# Side-chain swaps in an antibody Fv against a putative Microscilla lipoprotein

Target, a putative lipoprotein from Microscilla (possibly one domain of it): MLMKNKVSLIFCIPIILLSSCQTKETQVQHSIQQLNQFTTQLLRKTKEKPDLITGIKDAQEYLTANKNNMRQHIELTKTTSRVQVSEKTMKAWQAAVTANLTKVETLKKVHIGQALQNEELAKQLNKLVKEYKDLLQK

Starting heavy and light chains, each numbered sequentially: VH: EVQLQQSGPELVKPGASVKVSCKASGYTSTDKRIYWVKQSHGKSLEWIGYIDLDDGSTSYNQKFKGKATLTVDKSSSTAFMHLNSLTSEDSAVYYCARVLRLLEGSDYYWGQGTSVTVSS VL: DIVLTQSPASLAVSLGQRATISCKASQSLTFWDYNFLNWYQQKPGQPPKLLIYAASDRASAIPARFSGSGSGTDFTLNIHPVQEEDAATYYCQQILRYPYTFGGGTKLEIK

A model of the two together, with the target as the first chain:
């Protein structure tokens, strides 16, 4: 699929070792994209239904279904050394974590007026936000 | 930017009724509630209630149920407060206000106030 | 209804000094670590102007000499250094529960 009669040699056998040829730099950059997509999809679930509590529950189901995959990306970044990944990329990861934590915490602020008047909404929204934060920070 | 323009001063007799208007203009985003506040001369502020400009839903301070009735003309983005059976205790400046967001650093917008004087 | 008790009812402060205004609530105003207390400035013939929201956050274009603090039931507005244009009446308001009640006000005069 990829060869035009020229071989770009990267210290890996082209097909057999392709997954092992990914640099840690590229793997962390992919993890940033996955974190952003995970958070974007989580937040979208909260808005897809006219009933907010149902949307929050849908977002909770999405989080539960995807948390193990996201945990693998988080563990990847924890085991990455500075020799393997540029300072720029590690700062980008840290910035992405902070930005996405802020986006999800903002759900509480956006819906605080409704949560003040609805104990079940307050409970479900607080649970969603807490579990997201626990995933990224633990 | 939201601006609130209230109707002019009212001088009325006891037992009469008055209708205060509050026209919202400027760009609006999310919260469509107009709040009403009473301030008697030299006294603190009392929250009367709100009306939603979009669906007309209301909430009243129990103290003002039966005294104040809030309505809306959706086509002109104008909220109205009707005060009935006026007495000297109803003499006050009445404000309308709009709060865009409770905790997001939103500016609160206040009308200029409408003086209602009930005199015999 | 949530009762807000302001103190003092009035105070006189010299230019450049600190004014301290207290607001005590009959119930906690804290929910999810947010404090549902606002501070307003009102000058004669004018509507109230928002100074502080969420107990400690300055509203747009409010000078840094205005600061708010506190949580739960005890809140404080500080003005330091006091300037001539700060002569006004100050009100706290809770926005946790309808009706959104106000404190009785504190009149600040400049000596």
């Amino acid at each position: 699929m990829l060869m035009k009669n020229k071989v770009s040699l990267i210290f890996c056998i082209p097909i057999i070792l392709l997954s092992s040829c990914q640099t840690k730099e590229t793997q962390v950059q992919h993890s940033i994209q996955q974190l952003n997509q995970f958070t974007t999809q989580l937040l979208r679930k909260t808005k897809e239904k006219p009933d907010l509590i149902t949307g929050i529950k849908d977002a909770q189901e999405y989080l539960t279904a995807n948390k193990n995959n996201m945990r693998q990306h988080i563990e990847l970044t924890k085991t990455t050394s500075r020799v393997q990944v540029s300072e720029k990329t590690m700062k980008a990861w840290q910035a992405a974590v902070t930005a996405n934590l802020t986006k999800v915490e903002t759900l509480k602020k956006v819906h605080i007026g409704q949560a003040l008047q609805n104990e079940e909404l307050a409970k479900q929204l607080n649970k969603l936000v807490k579990e997201y934060k626990d995933l990224l920070q633990k | 930017e939201v601006q609130l323009q209230q109707s002019g001063p009212e001088l009325v007799k006891p037992g009469a009724s008055v209708k205060v208007s509050c026209k919202a203009s400027g760009y609006t985003s999310t919260d469509k509630r107009i709040y009403w506040v009473k301030q008697s001369h030299g006294k603190s502020l009392e929250w009367i209630g709100y009306i939603d400009l979009d669906d007309g839903s209301t909430s009243y301070n129990q103290k003002f149920k039966g005294k104040a009735t809030l309505t809306v003309d959706k086509s002109s983005s104008t909220a109205f407060m009707h005060l009935n059976s006026l007495t000297s205790e109803d003499s006050a400046v009445y404000y309308c206000a709009r709060v865009l967001r409770l905790l997001e650093g939103s500016d609160y917008y206040w009308g200029q106030g409408t003086s209602v004087t009930v005199s015999s | 209804d949530i009762v807000l008790t302001q103190s003092p009812a009035s105070l006189a402060v010299s230019l450049g000094q600190r004014a301290t205004i207290s607001c005590k609530a009959s119930q906690s105003l804290t929910f999810w670590d947010y404090n549902f207390l606002n501070w307003y400035q009102q000058k004669p013939g004018q509507p109230p102007k928002l100074l502080i929201y969420a107990a400690s956050d300055r509203a747009s274009a409010i000078p840094a000499r205005f600061s708010g603090s506190g949580s739960g039931t005890d809140f404080t507005l500080n003005i330091h250094p006091v300037q001539e244009e700060d002569a006004a009446t100050y009100y706290c308001q809770q926005i946790l529960r309808y009706p959104y009640t106000f404190g009785g006000g504190t009149k600040l005069e400049i000596k």

All structures and binding outcomes here were predicted by computer, and none was measured.

## Glycine in place of light Phe31

The first mutant put glycine in place of light Phe31, a CDR-L1 residue that lay against the target's Ile112, Ala115 and Leu116. Predicted affinity fell sharply from the baseline, which was still the starting design. No reliable bound arrangement emerged. Glycine probably left this hydrophobic helical patch uncovered, and may also have loosened the loop.

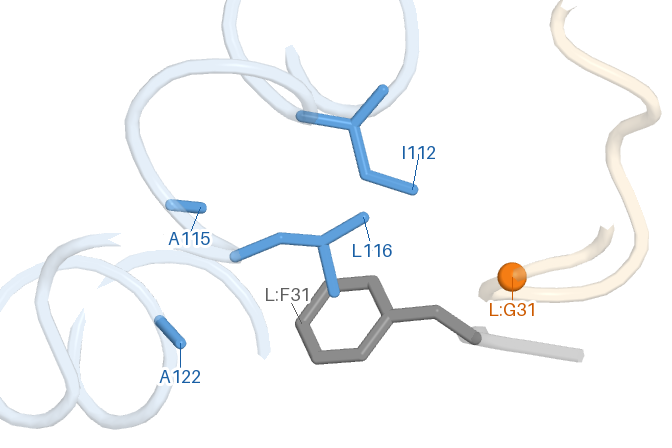
Glycine in place of light Phe31 beside the target's Ile112, Ala115 and Leu116, with the old side chain gray, the new residue orange and the target blue. Only one of the repeated predictions is pictured each time, with dashes for its possible hydrogen bonds; the text follows the consensus of the predictions, so the two can differ.

## Aspartate in place of light Tyr34, methionine in place of light Leu96

Light Tyr34, which hydrogen-bonded to the target's Glu105 and rested on Lys109, became aspartate. Light Leu96 in CDR-L3, which grazed the target's Leu116, became methionine. The pair was disfavored by the calculation and dropped. Light Met96 settled onto Leu116, but light Asp34 only brushed Lys109, and heavy Leu103 lost its hold on Ile112. Losing the ring may have outweighed methionine's gain, though neither swap was tested alone.

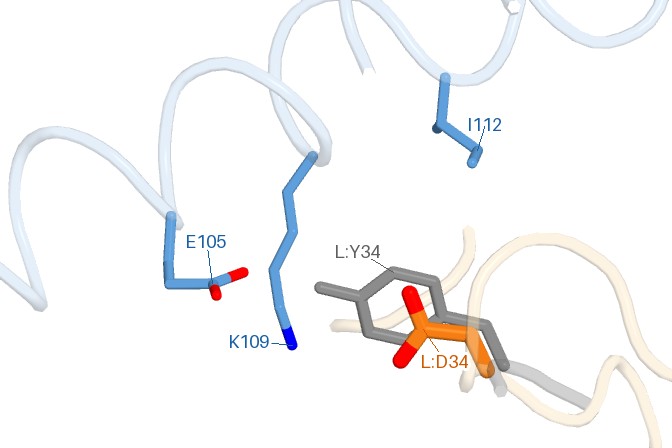
Aspartate in place of light Tyr34, with the target's Glu105, Lys109 and Ile112.

## Aspartate in place of heavy Arg101, phenylalanine in place of light Tyr34

Heavy Arg101 in CDR-H3, which had no persistent target contact, became aspartate, while light Tyr34, the partner of the target's Glu105 and Lys109, became phenylalanine. This mutant was a better predicted binder and became the baseline.

Light Phe34 gave up the hydrogen bond but lay across the target's Lys108, Lys109 and Ile112, and heavy Leu103 reached Lys109. Heavy Asp101 still made no lasting contact. The ring may have suited the lysines' hydrocarbon stems, and removing a positive charge near them may have helped, but the credit could not be divided.

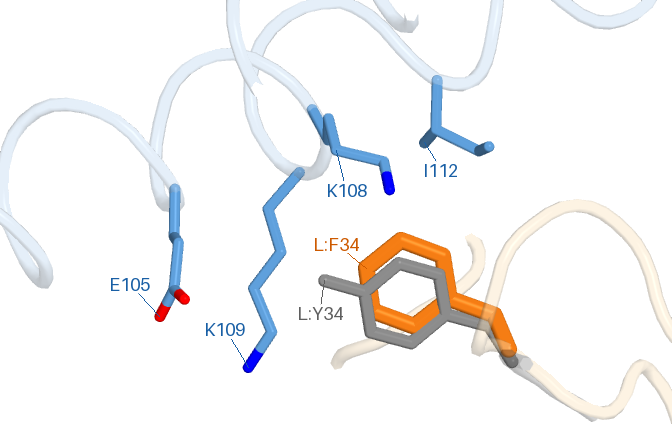
Phenylalanine in place of light Tyr34, with the target's Glu105, Lys108, Lys109 and Ile112.

## Tyrosine in place of light Phe31

Tyrosine added a hydroxyl to the light Phe31 ring that covered the target's Ile112, Ala115 and Leu116. The mutant was predicted to bind worse, so phenylalanine stayed. Light Tyr31 kept Ile112 and Leu116 but lost Ala115, and light Phe34 slipped off Ile112. The polar tip probably shifted the ring on its nonpolar seat.

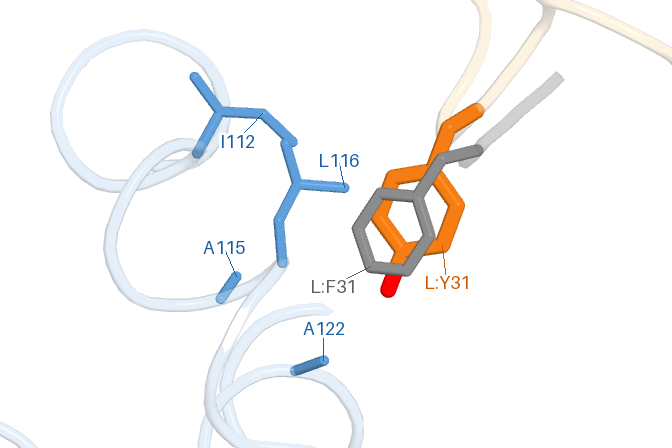
Tyrosine in place of light Phe31, with the target's Ile112, Ala115 and Leu116.

## Leucine in place of light Asp33

Light Asp33, in only glancing contact with the target's Lys108, was exchanged for leucine. The calculation strongly disfavored the swap, and it was discarded. The complex could not be modelled with confidence. So faint a contact did not explain the loss, although aspartate may have offered charge attraction or helped shape CDR-L1.

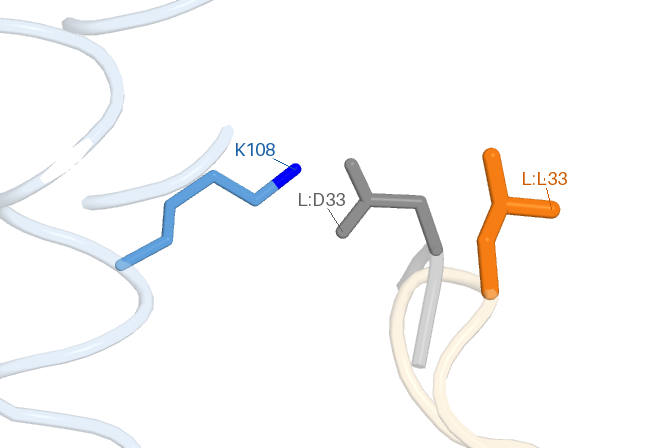
Leucine in place of light Asp33, with the target's Lys108.

## Tyrosine in place of light Trp32

Light Trp32 spanned the target's Lys108, Ile112, Ala115, Ala122, Leu125 and Asn126. With tyrosine in its place, the antibody was a far poorer predicted binder, and the baseline stood. No dependable docking was found. A single ring was probably too small for the surface that the indole had covered.

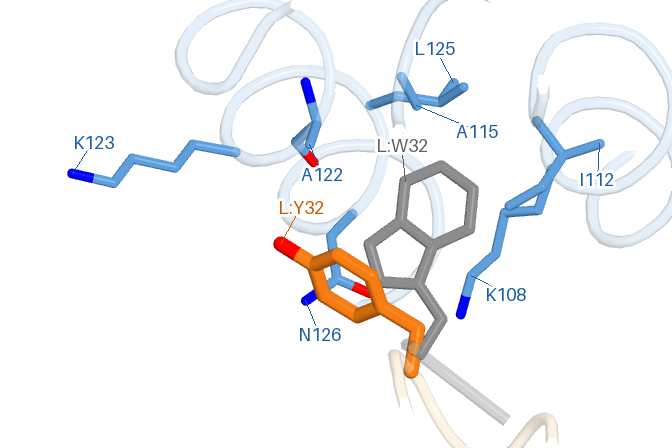
Tyrosine in place of light Trp32, laid onto the baseline's pose, with target residues including Ile112, Ala122 and Leu125.

## Leucine in place of light Phe31

This mutant placed leucine where light Phe31 met the target's Ile112, Ala115 and Leu116. Predicted affinity dropped steeply, and the swap was set aside. The mutant had no convincing position on the target. Hydrophobicity alone seemed insufficient here, perhaps because a short, branched chain could not reproduce the ring's reach and flat face.

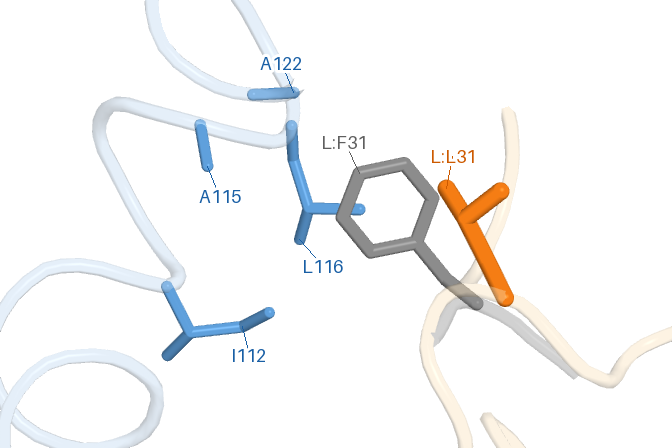
Leucine in place of light Phe31, laid onto the baseline's pose, with the target's Ile112, Ala115 and Leu116.

## Leucine in place of light Phe36

Leucine next replaced light Phe36, a CDR-L1 residue resting on the target's Ile112 and Leu116. The calculation favored this swap, and it joined the baseline.

Light Leu36 kept both contacts. Elsewhere, heavy Leu102 gained contact with Ile112, and light Trp32 formed a hydrogen bond to the backbone of the target's Ala122. The smaller side chain probably let the neighboring loops settle closer to the target.

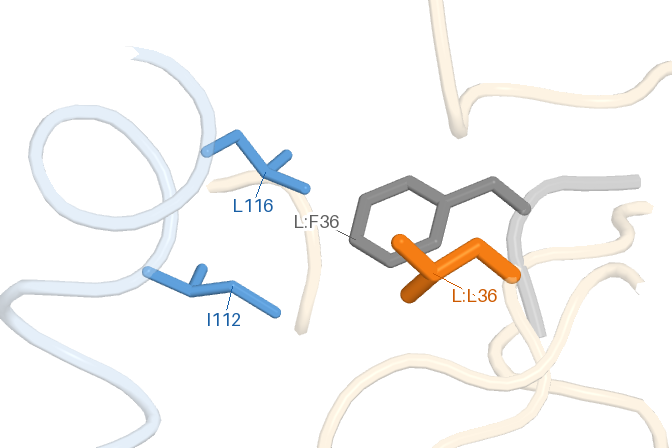
Leucine in place of light Phe36, with the target's Ile112 and Leu116.

## Glutamate in place of heavy Asp101, methionine in place of light Phe31

Heavy Asp101, now skimming the target's Lys109, became glutamate. Light Phe31, which now reached the target's Ala122 as well as Ile112, Ala115 and Leu116, became methionine. Together they gave a poorer predicted binder, and neither was kept. Heavy Glu101 merely grazed Val110, and light Met31 held only Ala115 and Leu116. Reduced coverage by the flexible methionine was a plausible cause, but glutamate could have contributed.

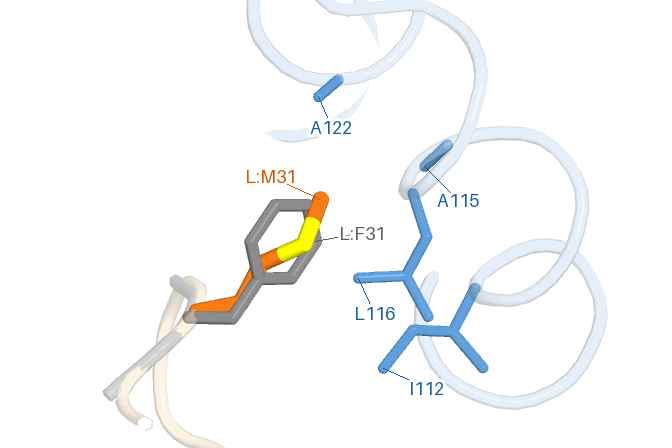
Methionine in place of light Phe31, with the target's Ile112, Ala115, Leu116 and Ala122.

## Tyrosine in place of light Phe31, alongside light Leu36

On the baseline carrying light Leu36, tyrosine again replaced light Phe31 over the target's Ile112, Ala115, Leu116 and Ala122. Predicted affinity fell, leaving the baseline unchanged.

Light Tyr31 stayed on Ile112 and Leu116 and hydrogen-bonded to the backbone of Ala115, but no longer nestled against either alanine. Light Trp32 lost its bond to Ala122, and light Asp33 lost a salt bridge that it made with the target's Lys108 in the baseline. Accommodating the hydroxyl apparently disturbed the rest of the loop.

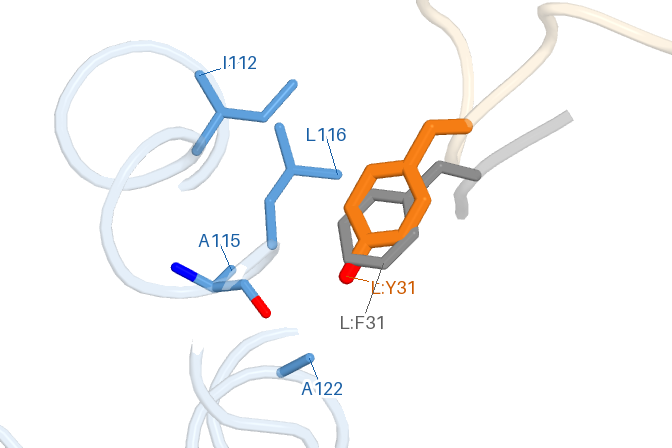
Tyrosine in place of light Phe31, with the target's Ile112, Ala115, Leu116 and Ala122.

## Isoleucine in place of light Phe34

Light Phe34, lying across the target's Lys108, Lys109 and Ile112, was changed to isoleucine. This mutant was predicted to bind much worse and went no further. Light Ile34 made only marginal contact with Lys109 and Ile112, and the bond from light Trp32 to Ala122 disappeared. Isoleucine probably lacked the ring's reach, and its branch near the backbone may have strained the loop.

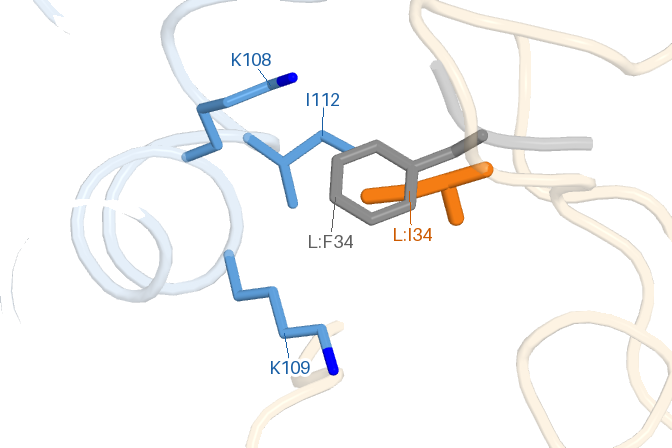
Isoleucine in place of light Phe34, with the target's Lys108, Lys109 and Ile112.

## Glutamate in place of light Phe34, tyrosine in place of light Ile95

Glutamate replaced light Phe34 against the target's Lys108, Lys109 and Ile112, and tyrosine replaced light Ile95, a CDR-L3 residue at the fringe of the target's Leu116. The combination was heavily disfavored by the calculation and was not retained. Its placement on the target was too uncertain to interpret. Any attraction to the lysines may have failed to repay the lost ring, or the tyrosine may have crowded the interface.

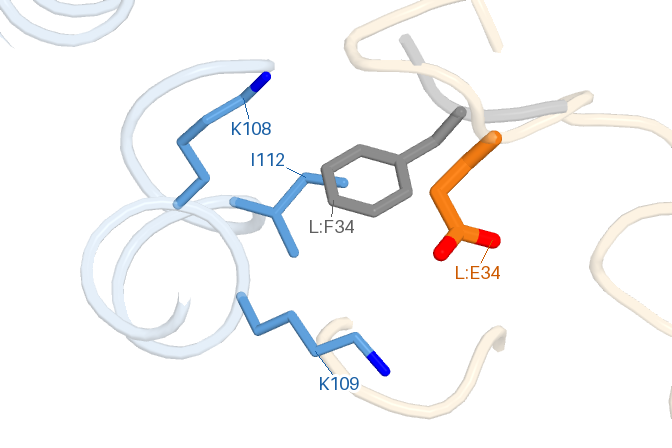
Glutamate in place of light Phe34, with the target's Lys108, Lys109 and Ile112.

## Leucine in place of light Phe34

Leucine was then tried in place of light Phe34, on the same target residues, Lys108, Lys109 and Ile112. The result was a poorer predicted binder, so phenylalanine remained. Light Leu34 kept just a faint touch on Ile112, while light Asp57 gained a salt bridge with Lys109. That ion pair apparently could not make up for the ring's packing along the lysines.

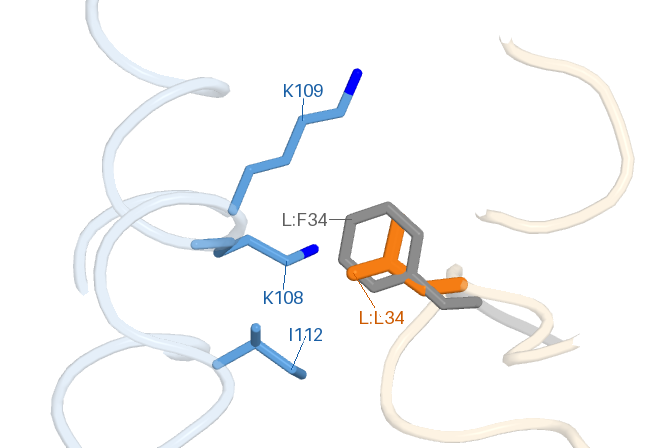
Leucine in place of light Phe34, with the target's Lys108, Lys109 and Ile112.

## Asparagine in place of heavy Asp101

Heavy Asp101, which only brushed the target's Lys109, was converted to its neutral amide, asparagine. Predicted affinity rose, and the mutant became the baseline.

Heavy Asn101 hydrogen-bonded to the backbone of Lys109, although light Phe34 and light Leu36 both drew away from the target's Ile112. An amide can donate a hydrogen bond to a backbone carbonyl, which a carboxylate cannot, and this probably outweighed the lost packing.

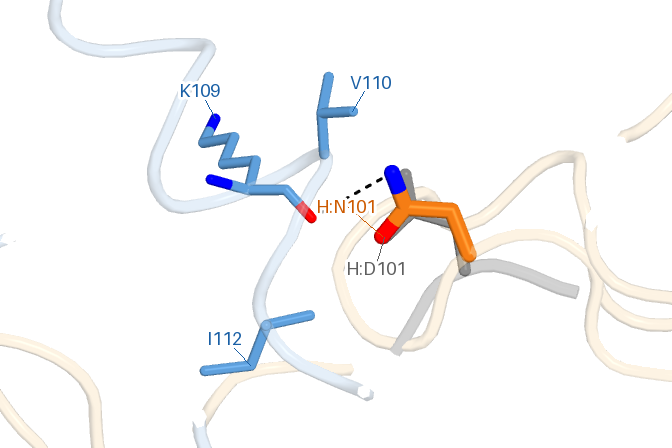
Asparagine in place of heavy Asp101, with the target's Lys109, Val110 and Ile112.

## The resulting design

The best design carried heavy Asn101, light Phe34 and light Leu36. It was predicted to bind far better than the start, with moderate confidence in the modelled interface.

Final sequences: VH: EVQLQQSGPELVKPGASVKVSCKASGYTSTDKRIYWVKQSHGKSLEWIGYIDLDDGSTSYNQKFKGKATLTVDKSSSTAFMHLNSLTSEDSAVYYCARVLNLLEGSDYYWGQGTSVTVSS VL: DIVLTQSPASLAVSLGQRATISCKASQSLTFWDFNLLNWYQQKPGQPPKLLIYAASDRASAIPARFSGSGSGTDFTLNIHPVQEEDAATYYCQQILRYPYTFGGGTKLEIK

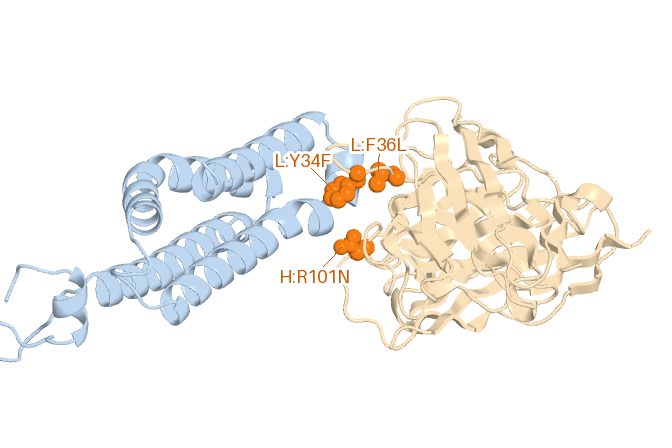
The whole final complex, with the target pale blue, the binder pale orange and the side chains that differ from the start as orange spheres.

## What this target wanted from a binder

The predictions favored broad nonpolar coverage of the target's helical surface around Ile112, Ala115, Leu116 and Ala122, mostly from CDR-L1. They preferred tryptophan at light 32, phenylalanine at light 31, and phenylalanine at light 34 along the target's Lys108 and Lys109. Light 36 did better with the smaller leucine on Leu116, while heavy Leu102 and Leu103 helped cover Ile112. The favored polar partners were aspartate at light 33, paired with Lys108, and asparagine at heavy 101, bonded to the Lys109 backbone.

The calculation argued against shrinking the aromatic side chains at light 31, 32 or 34, adding a hydroxyl at light 31, or putting leucine at light 33. Acids at light 34 appeared only in disfavored double mutants, despite the nearby lysines. A new hydrogen bond or salt bridge did not by itself ensure a better predicted binder, especially when a ring lost its seat.